# A minibinder against glutathione S-transferase

An arginine in a surface loop of glutathione S-transferase stands out at this site, offering a positive charge, hydrogen-bond donors and a long side chain to pack against. Facing it is a 63-residue helical minibinder. All structures and binding effects here are computed, not measured.

Target sequence: MNLPILYSFRRCPYAMRARMSIVRSGFQVEHREVILRDRPAHMMEISPKGTVPVLLLSDGTVIEESLEIMEHVLPWDLMQYEEEWVRRNDVEFKFHLDRYKYPNRYDDIDELEHRAAACKFIESLEREIPDGNLSDAIFPFVRQFANHNREWFDGQNWPNVHQWLAANLESEEFSECMSKHKQWVPDY

Starting binder: QLTEEEQEIVEAAADYFKKYGNGKINKAFVKEFLKSEEASYYFDEDSPEMQDAFDLLLSMFGR

Structure prediction before any mutation:
């Protein structure tokens, strides 16, 4: 019996959104935990770009995009307004989030200017909290934003975002999503 | 003297600092690594283990 294979690492927000859908749907996978310094050769063969998540189906189909994994395991009638929310998260918010969290990866940036730019997305969420699959697609990134400076984030007047984020972080689904797995190594 | 896991953390940190650093490794840069995806396997965010790793890495790199 050949289970689908999921290559993932625990705190990757793209992998988290995919794992949330896997947990909610009950879709069974062989979880293969990746350490970025030591990517498995098999992973690199099926997905040369070397990013996670990667889902290998039992028929040999490879799904490399986290949103496509979500739609595969838990069908999602992605509405046009939801596509725009995902685009804003994945392109605009993520751009600023990376520069806020990892200023040493970029030349001559001001991390706090990027925090301020990222706040515009959070303010939009405060006015319209996502639910369902859209919530699963976005909250892992907001979690990263919050965790970078939790005291500062908690001090912001975003009561709806705070409640929504806390509800997701306290959920049984998120607890299962964040289960620890030992680094996968191939059998010889 | 270092455990196998501590050795792996130190090697991952050294690679991170080499890739993104300009030779100076301060507290903020060590924290950036520890909260990064490259370090995520070894400990939960804000755990006692992360604090131990912070102290270790500052001791080894943060002159």
């Amino acid at each position: 019996m050949n289970l689908p294979i999921l290559y993932s690492f625990r705190r990757c927000p793209y992998a988290m959104r995919a794992r949330m859908s896997i947990v909610r749907s009950g879709f069974q996978v062989e979880h293969r935990e990746v350490i970025l310094r030591d990517r498995p050769a098999h992973m690199m063969e099926i997905s040369p770009k070397g990013t996670v998540p990667v889902l290998l189906l039992s028929d040999g189909t490879v799904i490399e995009e986290s949103l496509e994994i979500m739609e595969h395991v838990l069908p999602w009638d992605l509405m046009q307004y939801e596509e725009e929310w995902v685009r804003r998260n994945d392109v605009e918010f993520k751009f600023h989030l990376d520069r806020y969290k990892y200023p040493n990866r970029y030349d001559d940036i001001d991390e706090l200017e990027h925090r301020a730019a990222a706040c515009k997305f959070i303010e939009s969420l405060e006015r319209e909290i996502p639910d369902g699959n859209l919530s699963d697609a976005i909250f892992p990134f907001v979690r990263q934003f919050a965790n970078h400076n939790r005291e500062w984030f908690d001090g912001q007047n975003w009561p709806n975002v705070h409640q929504w984020l806390a509800a997701n972080l306290e959920s049984e689904e998120f607890s299962e999503c964040m289960s620890k797995h030992k680094q996968w190594v191939p059998d010889y | 003297q270092l455990t196998e896991e501590e050795q792996e953390i130190v090697e991952a940190a050294a690679d991170y600092f080499k890739k993104y650093g300009n030779g100076k490794i301060n507290k903020a840069f060590v924290k950036e690594f520890l909260k990064s995806e490259e370090a995520s396997y070894y400990f939960d965010e804000d755990s006692p283990e992360m604090q131990d790793a912070f102290d270790l890495l500052l001791s080894m790199f943060g002159r």

That arginine is target Arg11. Mutations always refer to the binder, and each candidate is built from and compared with the parent sequence, the best design so far.

## The binder's central loop

What is the expected binding outcome of p.Ala12Leu + p.Tyr41Met?

Prediction: Likely impaired. Binder Tyr41, in the loop, lies against target Glu33, Ile35, Lys182 and Gln183 and hydrogen-bonds to the Gln183 backbone. Methionine, without ring or hydroxyl, keeps only Ile35. In helix 1, Leu12 packs more closely on target Arg37, but binder Asp15 loses its salt bridge there. Either mutation could be responsible.

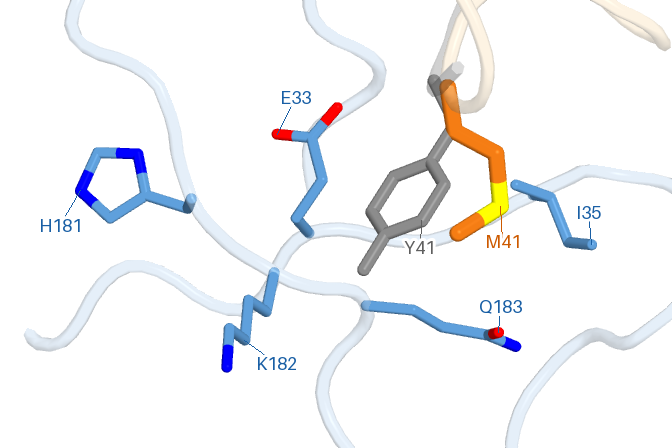
The p.Tyr41Met site, with the old side chain gray, the new one orange, and target Glu33, Ile35, Lys182 and Gln183 blue. The close-ups each come from a single predicted structure, whose polar contacts are dashed; a bond that most other predictions lack is treated as absent in the text.

Following p.Glu37Thr, how does the binder compare with the parent sequence?

Prediction: It binds far worse. The loop glutamate rests against target Phe9, whereas the threonine candidate cannot be placed reliably on the target. A short, branched, uncharged side chain may suit this arginine-rich surface poorly.

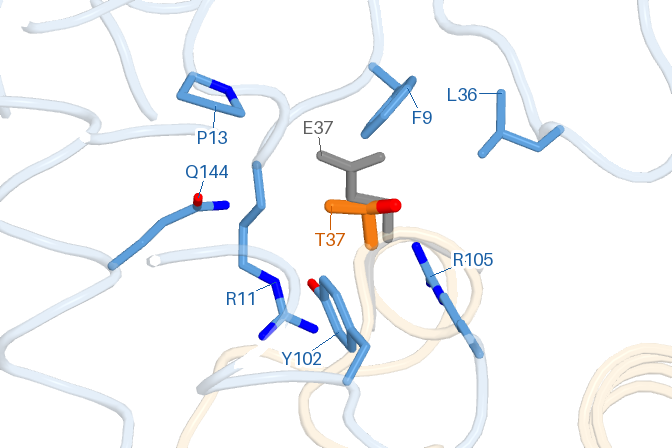
The p.Glu37Thr candidate overlaid on the parent's pose, near target Phe9, Arg11, Leu36 and Arg105.

## Helix 2 and the flanking contacts

How does p.Lys35Ser rate as a change to binding?

Prediction: Beneficial, most likely. In helix 2, the lysine's hydrogen bond to the target Asn147 backbone gives way to one from the serine's backbone to target Tyr102. Binder Glu37 also gains packing on target Leu36 and a salt bridge with Arg105. Removing a long, positive side chain plausibly lets this segment settle against a positive surface. This candidate becomes the parent sequence.

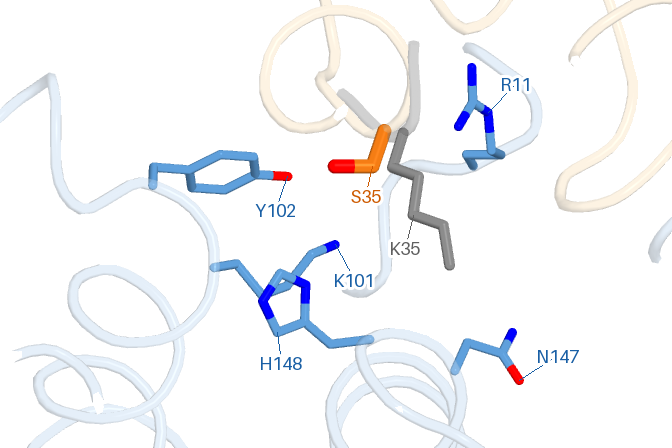
The p.Lys35Ser site with target Tyr102, Asn147 and His148.

What outcome is expected from p.Gln1Ser + p.Phe29Leu?

Prediction: Likely improved. Residue 1 has no lasting target contact in either form, and leucine in helix 2 packs on target Asn104 as phenylalanine does. An aromatic ring seems unnecessary there, but the contacts do not explain the gain. Both mutations are carried forward.

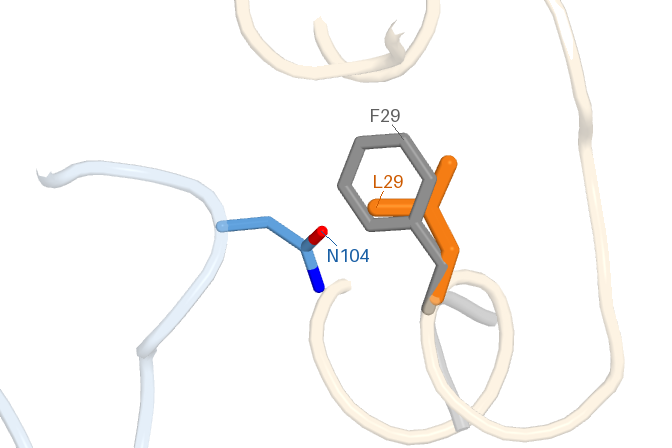
The p.Phe29Leu site beside target Asn104.

How does the binder fare after p.Glu11Gln + p.Phe43Tyr + p.Glu45Asp?

Prediction: It binds worse. Binder residue 11, in helix 1, only grazes target Arg37 in either form, as loop residue 43 does target Arg11. Asp45 keeps the glutamate's salt bridges with target Arg11 and Arg143 and adds a hydrogen bond to Asn147. These contacts leave the decline unexplained.

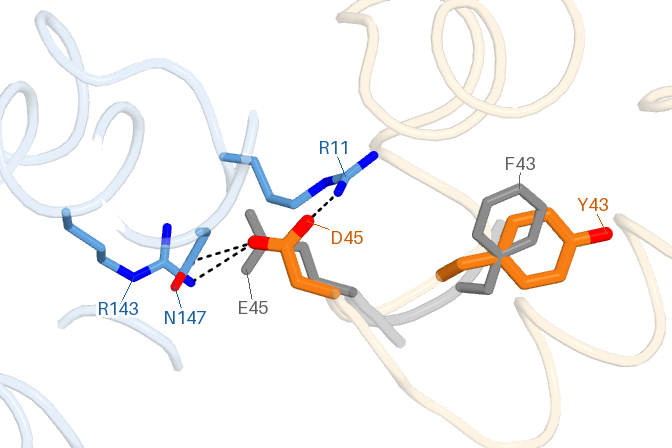
The p.Glu45Asp and p.Phe43Tyr sites with target Arg11, Arg143 and Asn147.

How should p.Asp15Glu + p.Glu32Gly + p.Ser36Gln be rated?

Prediction: Very harmful, most likely, with no dependable bound arrangement. In the parent, Asp15 pairs with target Arg37 and Ser36 touches target Tyr102, while Glu32 packs on target Tyr102 and Asn104 and hydrogen-bonds to the latter. Glycine removes that side chain and may loosen helix 2, making it a plausible but untested cause.

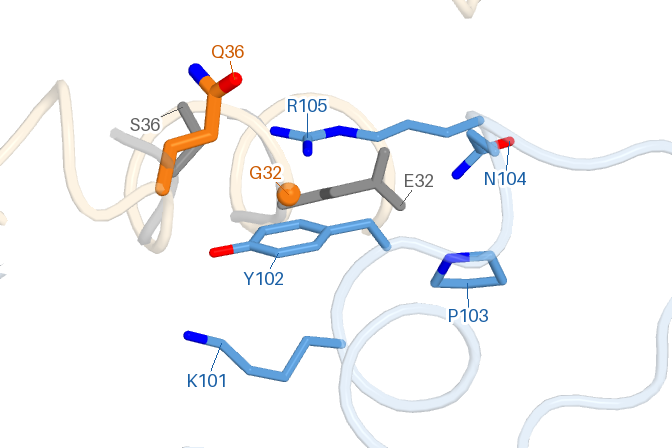
The p.Glu32Gly and p.Ser36Gln sites overlaid on the parent's pose, near target Tyr102, Asn104 and Arg105.

What is the expected effect of p.Tyr20Phe + p.Glu45Asn?

Prediction: Likely much impaired. In helix 1, Phe20 keeps the tyrosine's contact with target Arg105 but not Asn104. Neutral Asn45 trades salt bridges with target Arg11 and Arg143 for a hydrogen bond to Arg11. Binder Leu34, Ser35 and Glu37 also lose contacts. The missing charge may matter, though its effect is not isolated.

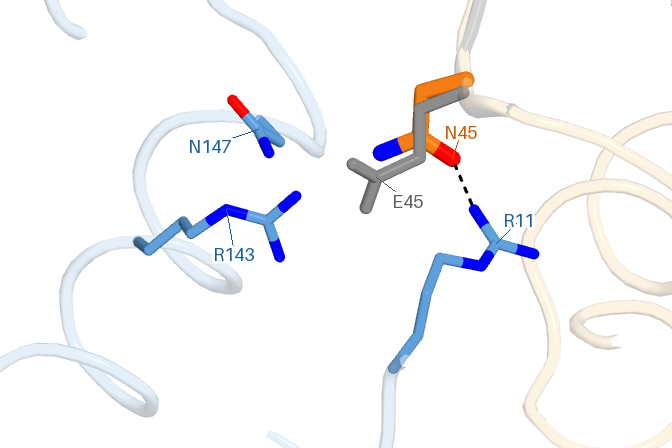
The p.Glu45Asn site with target Arg11, Arg143 and Asn147.

With p.Leu29Phe + p.Leu34Phe, how does binding compare with the parent's?

Prediction: It is far worse, and the binder's placement becomes uncertain. In the parent's helix 2, Leu29 meets target Asn104 and the Leu34 backbone hydrogen-bonds to target Arg11. Earlier designs accommodate Phe29, so suspicion falls on the added bulk at 34, without proof.

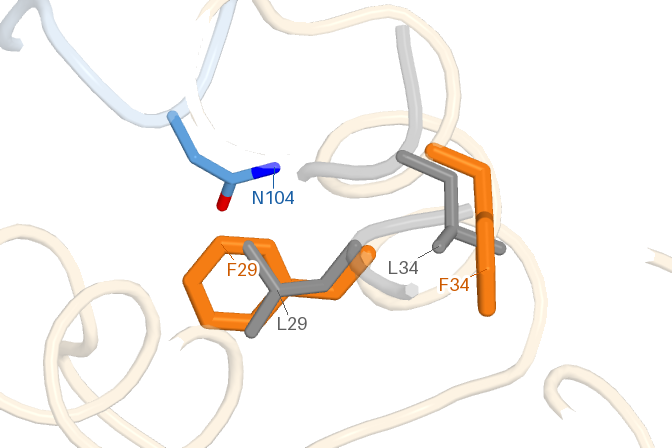
The p.Leu29Phe and p.Leu34Phe sites, with target Asn104.

## Around target Phe9, Arg10 and Arg11

How does p.Glu37Asn + p.Phe43Tyr rate?

Prediction: Strongly harmful, most likely. Asn37 still packs on target Phe9 and Leu36 but cannot form the glutamate's salt bridge with Arg105. Binder residue 43 stays at the fringe of target Arg11. Lost charge is a reasonable explanation, although Tyr43 may contribute.

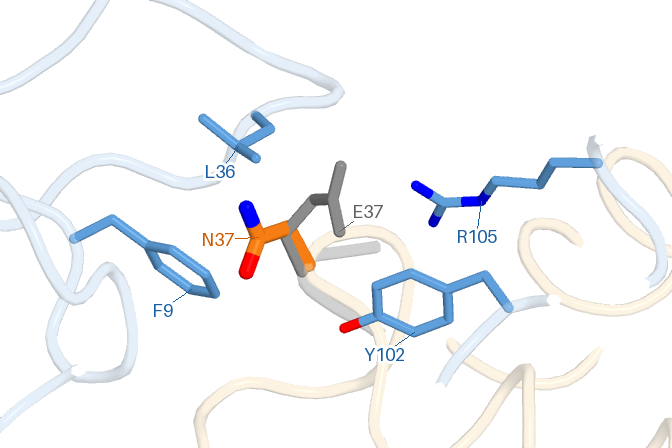
The p.Glu37Asn site with target Phe9, Leu36, Tyr102 and Arg105.

What binding outcome is expected for p.Leu34Met + p.Ala39Val + p.Phe43Tyr?

Prediction: Likely impaired. The backbone hydrogen bond from binder residue 34 to target Arg11 disappears, and one forms from Tyr43. Loop residue 39 hardly reaches that arginine in either form, while binder Glu38 gains packing on target Arg37. The contacts single out no cause.

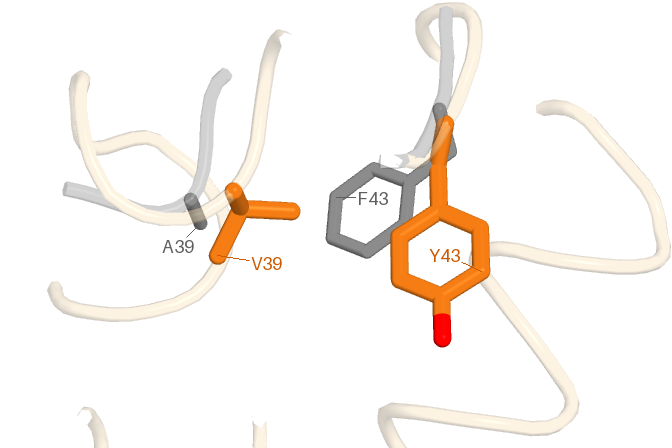
The p.Phe43Tyr and p.Ala39Val sites, with no target residue close enough to draw.

Following p.Leu34Ile + p.Asp44Glu, how does the binder compare?

Prediction: It binds far worse. Glu44 preserves the loop's salt bridges with target Arg10 and Lys180 and adds packing on Lys180, but Ile34 loses the backbone bond to target Arg11. Binder Ala12 and Ser35 lose contacts, and Glu37 exchanges target Leu36 for hydrogen bonds to Tyr102 and Gln144. This suggests a shifted fit, which either mutation could cause.

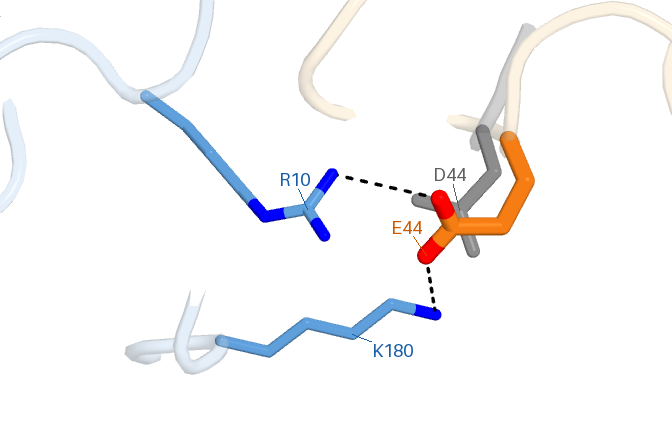
The p.Asp44Glu site with target Arg10 and Lys180.

How does p.Glu37Asp rate on its own?

Prediction: Harmful, most likely. Aspartate keeps the charge but loses the salt bridge with target Arg105 and the packing on Phe9, and only brushes target Cys12, Leu36 and Tyr102. In this parent, the glutamate's extra reach appears useful.

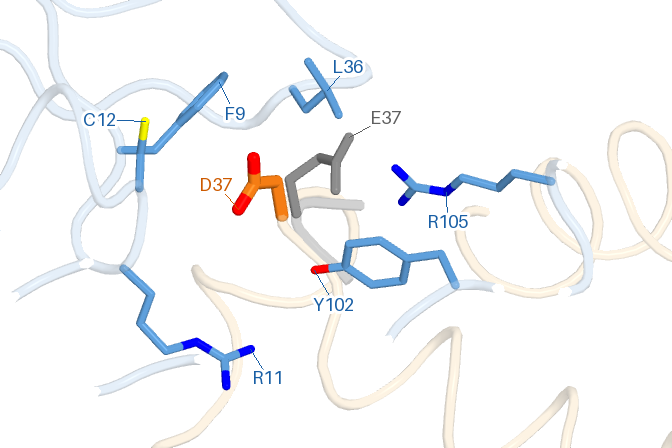
The p.Glu37Asp site with target Phe9, Cys12, Leu36, Tyr102 and Arg105.

What is the expected outcome of p.Glu37Asp + p.Ser40Ala + p.Asp46Asn?

Prediction: Likely improved. Asp37 again lacks the salt bridge, but now packs on target Phe9 and Leu36. Along the loop, Ala40 adds target Phe9 to the serine's contact with Arg11, suiting a small nonpolar group. Asn46 hydrogen-bonds to the target Asn147 backbone, where aspartate has no steady partner. Since Asp37 alone is unfavorable, the gain presumably needs one or both companions. All three enter the parent sequence.

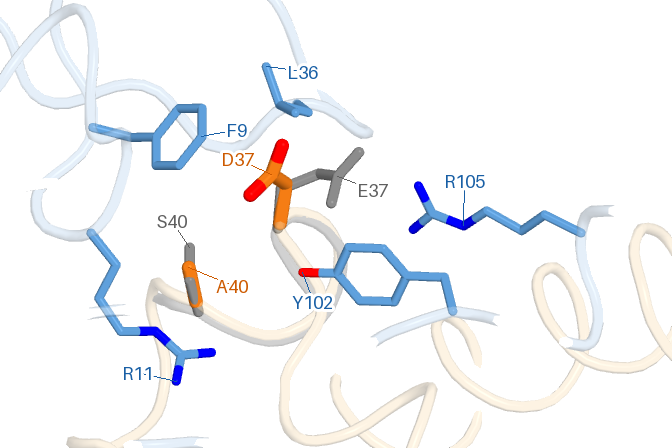
The p.Glu37Asp and p.Ser40Ala sites with target Phe9, Arg11, Leu36 and Arg105.

## Binder positions 15 and 43

After p.Asp15Glu + p.Phe43Ser, how does the binder compare with the parent sequence?

Prediction: It binds far worse. Glu15 loses the salt bridge with target Arg37, while Ser43 gains a backbone hydrogen bond to target Arg11. Binder Tyr20 and Ser36 pick up contacts, but Ala40 leaves target Phe9, and Tyr41 leaves target Glu33 and Lys182. The loop seems to sit differently.

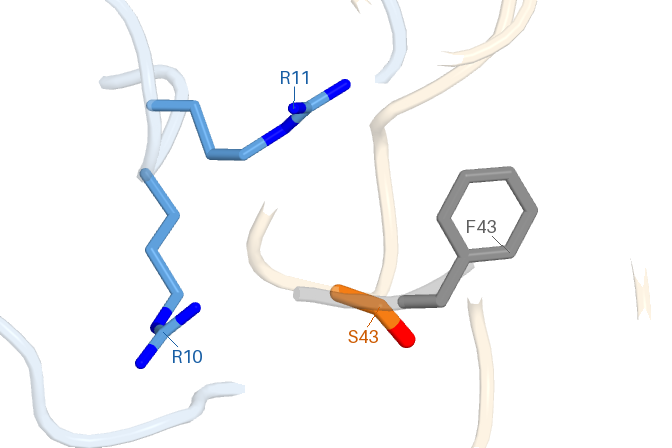
The p.Phe43Ser site with target Arg10 and Arg11.

How does p.Phe43Ser rate alone?

Prediction: Very harmful, most likely. Neither side chain does more than skim target Arg11, yet binder Tyr41 loses its packing on target Glu33 and Lys182 and its hydrogen bond to Gln183. The phenylalanine probably supports the loop from within the binder.

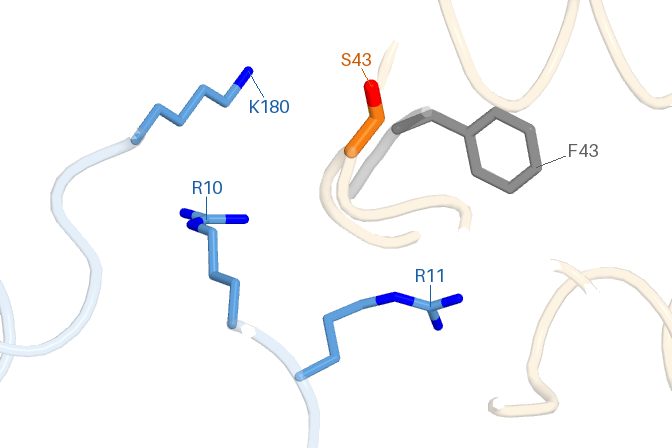
The p.Phe43Ser site with target Arg10, Arg11 and Lys180.

What is expected of p.Asp15Glu + p.Phe43Ser + p.Ala53Phe?

Prediction: Likely much impaired. Glu15 keeps the salt bridge with target Arg37 this time, Ser43 remains marginal, and residue 53 in helix 3 has no stable target contact before or after. Binder Tyr20 gains target Asn104, while Asn46 loses its bond to target Asn147. Ser43 could suffice to explain the decline.

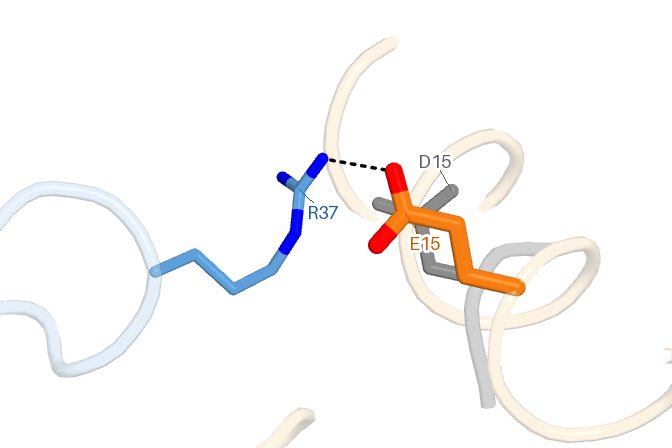
The p.Asp15Glu site beside target Arg37.

## What the target wants

The best design carries p.Gln1Ser + p.Phe29Leu + p.Lys35Ser + p.Glu37Asp + p.Ser40Ala + p.Asp46Asn. It is predicted to bind far better than the starting binder, with a confidently modelled interface.

Final binder: SLTEEEQEIVEAAADYFKKYGNGKINKALVKEFLSSDEAAYYFDENSPEMQDAFDLLLSMFGR

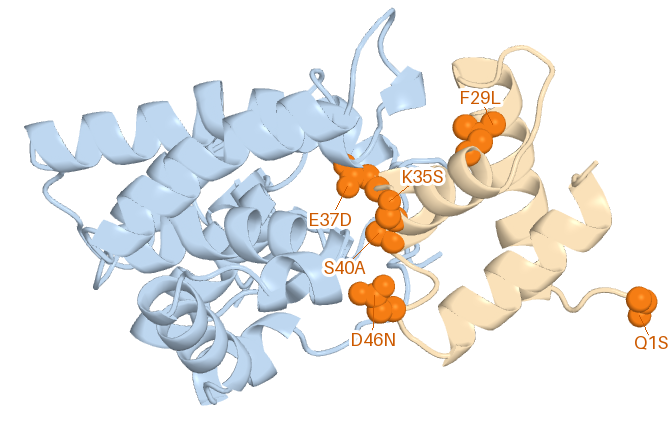
The final complex, with the target pale blue, the binder pale orange and side chains that differ from the start as orange spheres.

The predictions favor acidic side chains facing this positive surface: binder Asp15 at target Arg37, Glu38 at Arg105, Asp44 at Arg10 and Lys180, and Glu45 at Arg11 and Arg143. Binder position 37 also appears to prefer an acid, with aspartate favored only alongside Ala40 and Asn46.

Around target Tyr102, Asn104 and Arg105, the modelled interface rests on binder Tyr16, Tyr20, Leu29 and Glu32, with a small serine at 35. Binder Leu34 offers its backbone to target Arg11, Ala40 fits against target Phe9, and Asn46 bonds to target Asn147. Binder Tyr41 supplies a broad aromatic contact near target Ile35, apparently supported by Phe43.

The predictions argue most directly against threonine at binder position 37, serine at 43 and lysine at 35. Replacing Leu34 or Tyr41, placing glycine at 32, tyrosine at 43 or glutamate at 15, and neutralizing Glu45 also look unfavorable, though each is tested only alongside other mutations.